The target is a protein from Gammaproteobacteria annotated as containing a transcription-repair-coupling factor C-terminal domain.

Target sequence: MPDVHTRLIMYKRIANAPSLQALDDIQVEMIDRFGLLPEQAEALIKTTELKLKATPLKIRKINFGAQGGYILFDEQGTIEPLKIVNLIQMQPSHYKLDGQNKLQLLLELPSFSERCQALETLLAQLSR

Starting binder sequence: MEEKEELEELIEELRELIKELAEELEQSSDEDGISIEQMILRPLIELIKELIEELEEEMEEEE

Here is the predicted structure of the unmutated complex.
């Protein structure tokens, strides 16, 4: 059984990963040393990946719940306004702009996995 | 005996860490949502809770 101190160190390394490459390297190391990862470790890795993808897009805060939520951009956000407009026009039943810097998601997201997937899809569309 | 006391102290340290992380999460989850930097706190808290459960099971095996 893996030592608790070792596992705590690895979890902290995931949470503090400085890049997607570093995160991938840590994940490979964990699988090589410990085998299959627990579900909660995979959740931490996914969440850290999403944080690293969201940071360059100037996303300040998120609020996701079972009935959707929103993304709050920095007031001086640099996301191309056309990308946001295109997103909304292509899927107006899924997205709505509320004010100047809040993008609402009008999706039912009952699970953590669905919330992560929705965020990842959104981040990918905004990063094109 | 001394090993059991060391496990109990480690469990208490992990519980304090969870408390600190949960307070940070609660402060960042106001009307404006949760910050990007703190979105990892929930899964991190759950991982630490799992470690505590494993330590508690080890203590039960010391009968």
């Amino acid at each position: 059984m893996p030592d608790v101190h070792t596992r705590l160190i690895m979890y902290k390394r995931i949470a503090n990963a400085p890049s997607l490459q570093a995160l991938d390297d840590i994940q490979v190391e964990m699988i090589d040393r410990f085998g299959l990862l627990p579900e909660q470790a995979e959740a931490l890795i996914k969440t850290t990946e999403l944080k690293l993808k969201a940071t360059p897009l100037k996303i300040r805060k998120i609020n996701f719940g079972a009935q959707g939520g929103y993304i709050l951009f920095d007031e001086q956000g640099t996301i191309e306004p056309l990308k946001i407009v295109n997103l909304i026009q292509m899927q107006p039943s899924h997205y709505k702009l509320d004010g100047q810097n809040k993008l609402q998601l009008l999706l039912e997201l009952p699970s953590f996995s669905e919330r992560c997937q929705a965020l990842e899809t959104l981040l990918a569309q905004l990063s094109r | 005996m001394e090993e059991k006391e060391e496990l109990e102290e480690l469990i208490e340290e992990l519980r304090e860490l969870i408390k600190e992380l949960a307070e940070e999460l609660e402060q960042s989850s106001d009307e404006d949502g949760i910050s990007i930097e703190q979105m990892i706190l929930r899964p991190l808290i759950e991982l630490i809770k799992e470690l505590i459960e494993e330590l508690e099971e080890e203590m039960e095996e010391e009968e």

All structures and outcomes described here were computed, and none was measured in an experiment.

The first design combined S28G and E37R. Binder residue Ser28 had only grazed the target's Lys61, and Glu37 its Lys51 and Thr55. Predicted binding was essentially unchanged, so the starting binder remained the baseline. Neither new residue held a steady contact, suggesting that little depended on these side chains.

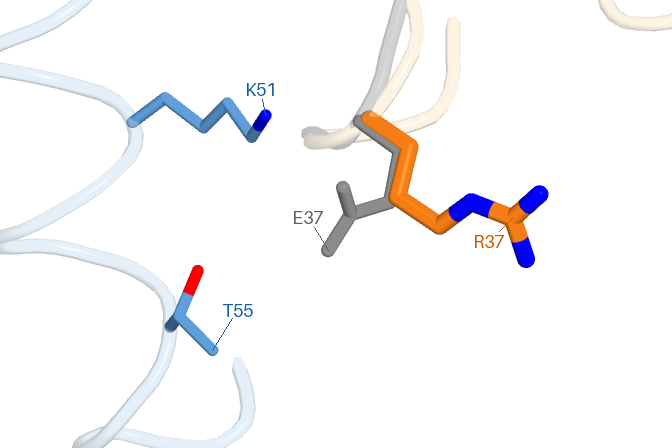
E37R beside target Lys51 and Thr55, with the old side chain in gray, the new one in orange and target residues in blue. Only one of the repeated predictions is pictured each time, with dashes for its possible hydrogen bonds; the text counts only contacts that most of the models share.

G33W and P43N came next. In the binder's loop, Gly33 had made a backbone hydrogen bond to target Tyr70, while Pro43, in the second helix, rested on target Ala43, Leu44 and Thr47. The design ranked about level and was not kept. The binder shifted, with Trp33 lying against target residues 63 to 65, Gly69 and Tyr70, and Asn43 hydrogen-bonding to the target's Ala43 backbone. Backbone bonds lost from the loop may have offset these gains.

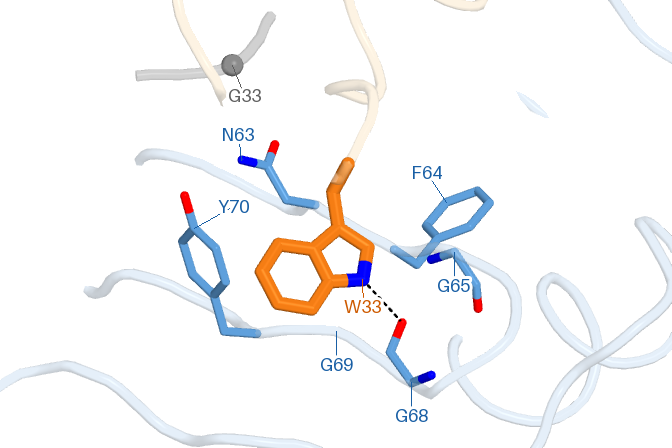
G33W near target Asn63, Phe64, Gly65 and Tyr70, with the old binder laid onto the new pose.

L47M changed a second-helix leucine that sat against target Tyr11, Gln40, Ala41 and Leu44. The mutation was expected to reduce affinity and was dropped. No reliable binding arrangement emerged, but flexible methionine may have filled this site less snugly than branched leucine.

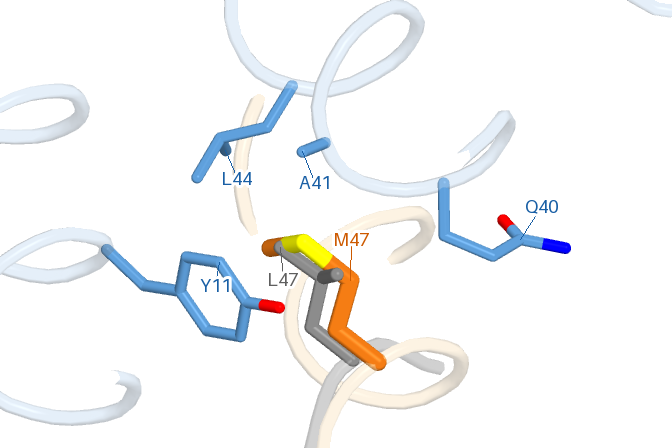
L47M among target Tyr11, Gln40, Ala41 and Leu44.

The same mutation was then paired with L14W, at a first-helix leucine that brushed target Leu8. This design also ranked worse and was discarded. Its placement was uncertain, and since L47M alone had been unfavorable, the tryptophan's own effect remained unknown.

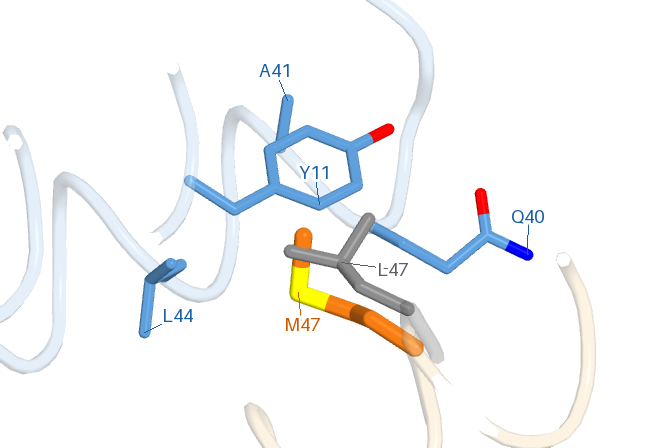
L47M, from the design with L14W, beside target Tyr11, Gln40, Ala41 and Leu44.

L44N altered the binder's Leu44, which lay against the target's own Leu44. Predicted binding was sharply reduced, and the leucine stayed. The model could not place the binder with confidence. Plausibly, a short polar amide was a poor substitute in a hydrophobic contact, where it would shed water without finding hydrogen-bond partners.

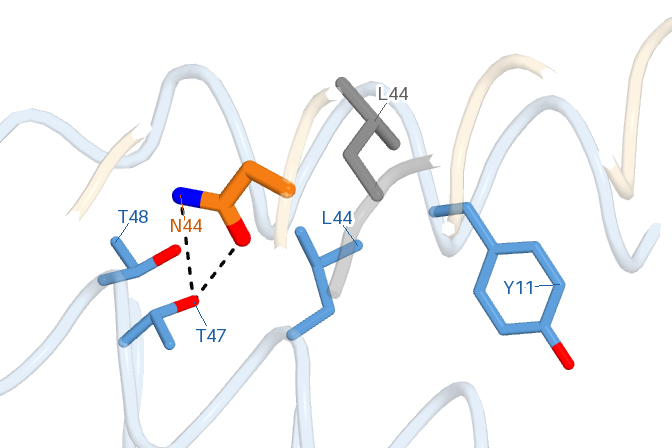
L44N near target Tyr11, Leu44, Thr47 and Thr48.

One helical turn along, I48K replaced an isoleucine that touched target Leu8. The predicted effect was negative, leaving the baseline in place. There was no dependable structure to inspect, though pressing a charge against a leucine would probably be costly.

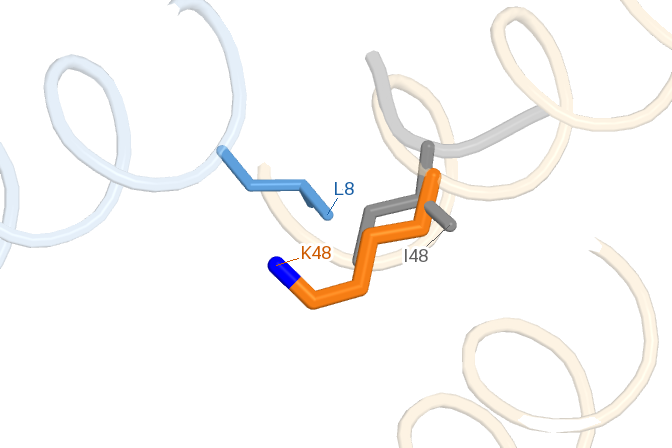
I48K next to target Leu8.

Another design joined G33K, at the glycine bonded to target Tyr70, with L47H, at the leucine beside target Tyr11 and Ala41. It ranked far worse and was rejected. The binder's position was unresolved. A polar imidazole may have suited the leucine's site badly, but the lysine could also have contributed.

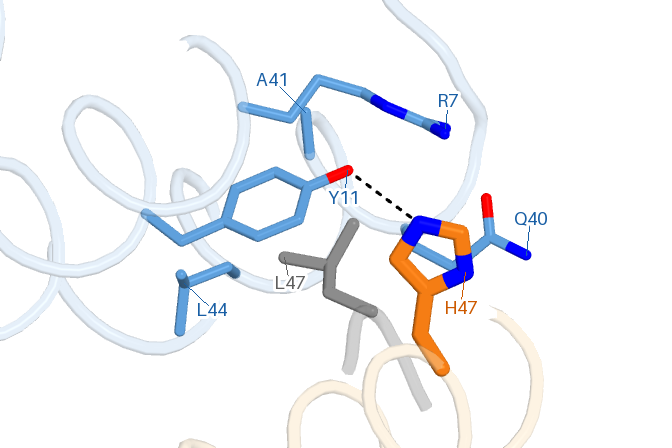
L47H among target Arg7, Tyr11, Gln40, Ala41 and Leu44.

I34N and I36L were tested together. Binder Ile34 had paired its backbone with target Ile62, and Ile36 had done so with Arg60 while touching Lys51, Ala54 and Ile59. Predicted binding stayed about the same, and neither mutation was retained. Asn34 hydrogen-bonded to the backbone of target Phe64, and Leu36 settled against Lys51 and Ile62, apparently trading one set of contacts for a comparable one.

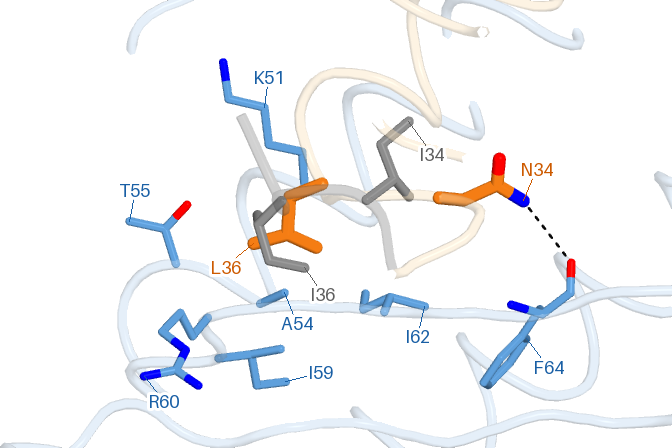
I34N and I36L near target Lys51, Ala54, Ile59, Arg60, Ile62 and Phe64.

S28A and L44V changed the serine at the fringe of target Lys61 and the leucine facing target Leu44. The pair was expected to reduce affinity and was set aside. No trustworthy complex was obtained. Serine had appeared dispensable earlier, so valine was the likelier cause: although hydrophobic, it is shorter than leucine and less favorable in a helix.

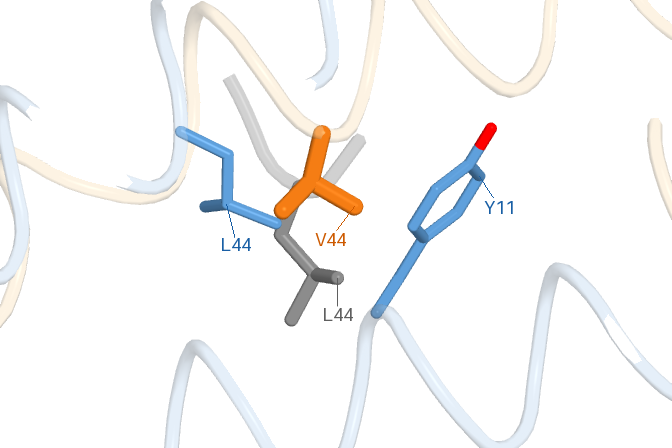
L44V beside target Tyr11 and Leu44.

L10P removed a first-helix leucine that contacted target Val4 and His5, while E50D shortened a glutamate at the edge of target Pro38 and Gln40. The ranking hardly moved, and the baseline stood. Pro10 had no lasting contact, and Asp50 only skimmed Gln40. Both original side chains had probably contributed little, even though proline would ordinarily be a risk in a helix.

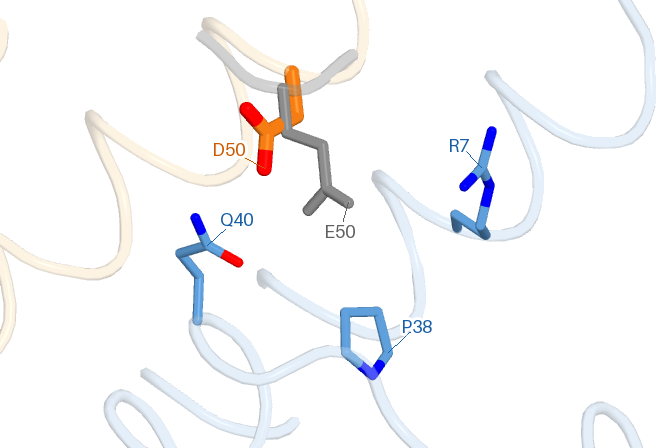
E50D near target Arg7, Pro38 and Gln40.

P43L, on its own, replaced the binder proline resting on target Ala43, Leu44 and Thr47. Predicted binding was improved, and this design became the baseline. Leu43 covered target Gln40, Ala43 and Leu44, while the backbone of binder Ile34 switched partners from Ile62 to Phe64. Leucine restored a helical backbone NH, but asparagine had done that too without a net gain in its paired design, so the larger hydrophobic surface probably mattered.

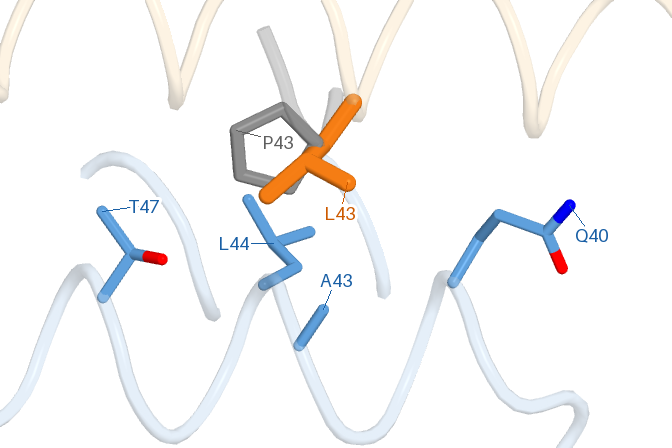
P43L against target Gln40, Ala43, Leu44 and Thr47.

On this new baseline, I40R changed an isoleucine touching target Ala15, Leu44, Thr47 and Lys51, and E50M changed the glutamate near Pro38 and Gln40. The predicted effect was positive, and both were carried forward. Arg40 lay along target Leu44 and Thr47 and hydrogen-bonded to Thr48 and the Ala15 backbone. It came close to the like-charged Lys51, which now formed a salt bridge with binder Glu37. Met50 made fuller contact with Pro38 and Gln40. Either the hydrogen bonds or the added nonpolar contact could have explained the gain.

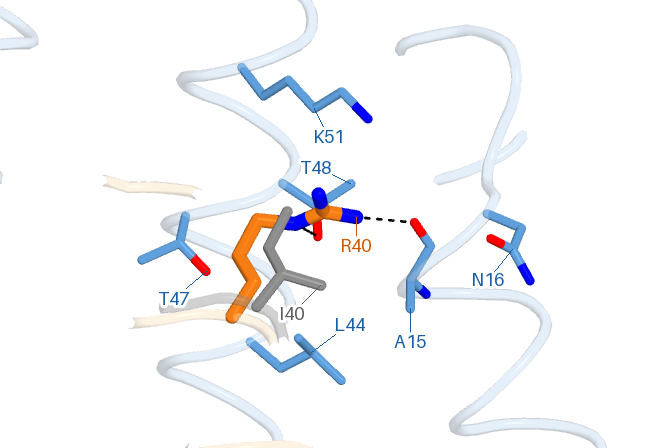
I40R among target Ala15, Asn16, Leu44, Thr47, Thr48 and Lys51.

L10F was then combined with I36L. By now binder Leu10 only grazed target Val4 and His5, while Ile36 touched Thr47 and Ile62 and paired with the Ile62 backbone. The design ranked better and took over as the baseline. Phe10 lay against target His5 and Leu8. Leu36 preserved the isoleucine's contacts and also reached Leu50, Lys51 and Leu119. Both seemed to bury more nonpolar surface, but neither was tested alone, and I36L had brought no net gain alongside I34N.

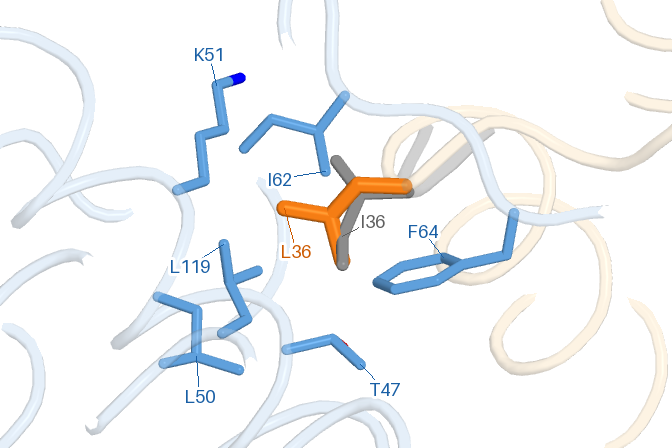
I36L among target Thr47, Leu50, Lys51, Ile62, Phe64 and Leu119.

G33K returned, this time with E46Q. Binder Gly33 now lightly touched target Asn63, Phe64 and Gly65, and Glu46 rested on Gln40. Predicted binding was reduced, so neither was adopted. Gln46 kept its contact, but Lys33 found no steady partner, and binder Ser35 and Leu36 lost their contacts with target Asn63 and Leu119, respectively. Lysine may have unsettled the loop, although the earlier tryptophan suggested that glycine was not essential, and the lost glutamate charge could also have mattered.

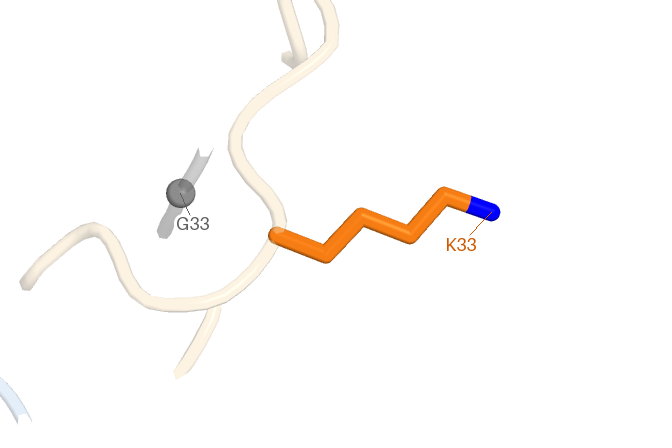
G33K with the old binder laid onto the new pose and no target residue close enough to draw.

L17M lengthened a first-helix residue that just reached target Leu8. The predicted effect was neutral, and the baseline was retained. Met17 met Leu8 more fully, but the backbone bond from binder Ser35 to target Asn63 disappeared, perhaps cancelling any benefit.

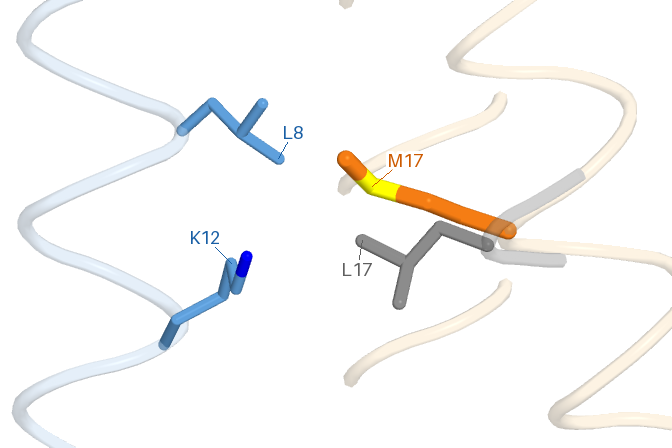
L17M near target Leu8 and Lys12.

E53A trimmed a second-helix glutamate with no consistent target contact. It ranked much like the baseline and was not taken up. Alanine made no steady contact either, as would be expected of a position outside the interface.

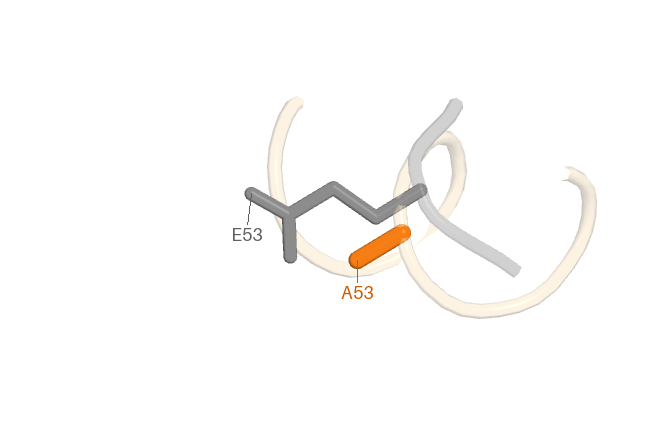
E53A, with no target residue close enough to draw.

E37D shortened the glutamate salt-bridged to target Lys51, and L47E put an acid in place of the leucine against Tyr11, Pro38, Gln40 and Ala41. The combination was expected to reduce affinity greatly and was rejected. Asp37 kept the salt bridge, while Glu47 hydrogen-bonded to Tyr11 and the Ala41 backbone. Those bonds probably could not repay the cost of burying a charge, consistent with the setbacks in the other designs that replaced Leu47.

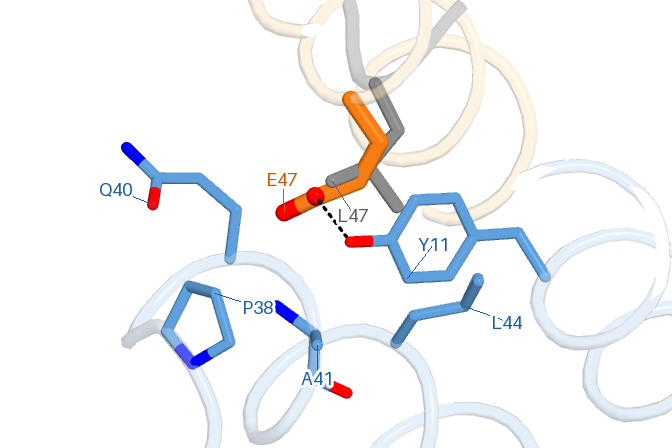
L47E among target Tyr11, Pro38, Gln40, Ala41 and Leu44.

The best design overall carried L10F, I36L, I40R, P43L and E50M. It ranked far better than the starting binder, with a confidently predicted interface.

Final binder sequence: MEEKEELEEFIEELRELIKELAEELEQSSDEDGISLEQMRLRLLIELIKMLIEELEEEMEEEE

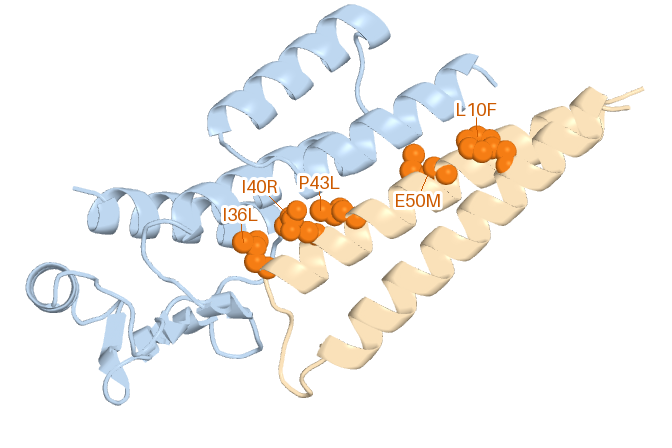
The whole final complex, with the target pale blue, the binder pale orange and side chains that differ from the start as orange spheres.

For this target, the predictions favor a hydrophobic face on the binder's second helix, laid across target Leu8, Tyr11, Ala41 and Leu44. That means leucine at binder positions 43, 44 and 47 and isoleucine at 48, with Leu51 and Leu55 extending toward target Val4. Around this core they favor two pairs whose members were not separated: Phe10 with Leu36 for nonpolar contact, and hydrogen-bonding Arg40 with Met50. The best model also pairs the backbone of binder residues 34 to 36 with the target strand from Ile62 to Phe64, and has binder Asp30, Glu37 and Glu54 forming salt bridges to target Lys61, Lys51 and Arg7. Binder positions 17 and 53 appear tolerant. The predictions argue against polar or charged side chains at 44, 47 and 48, against even methionine at 47, and, less certainly, against valine at 44 and lysine at 33.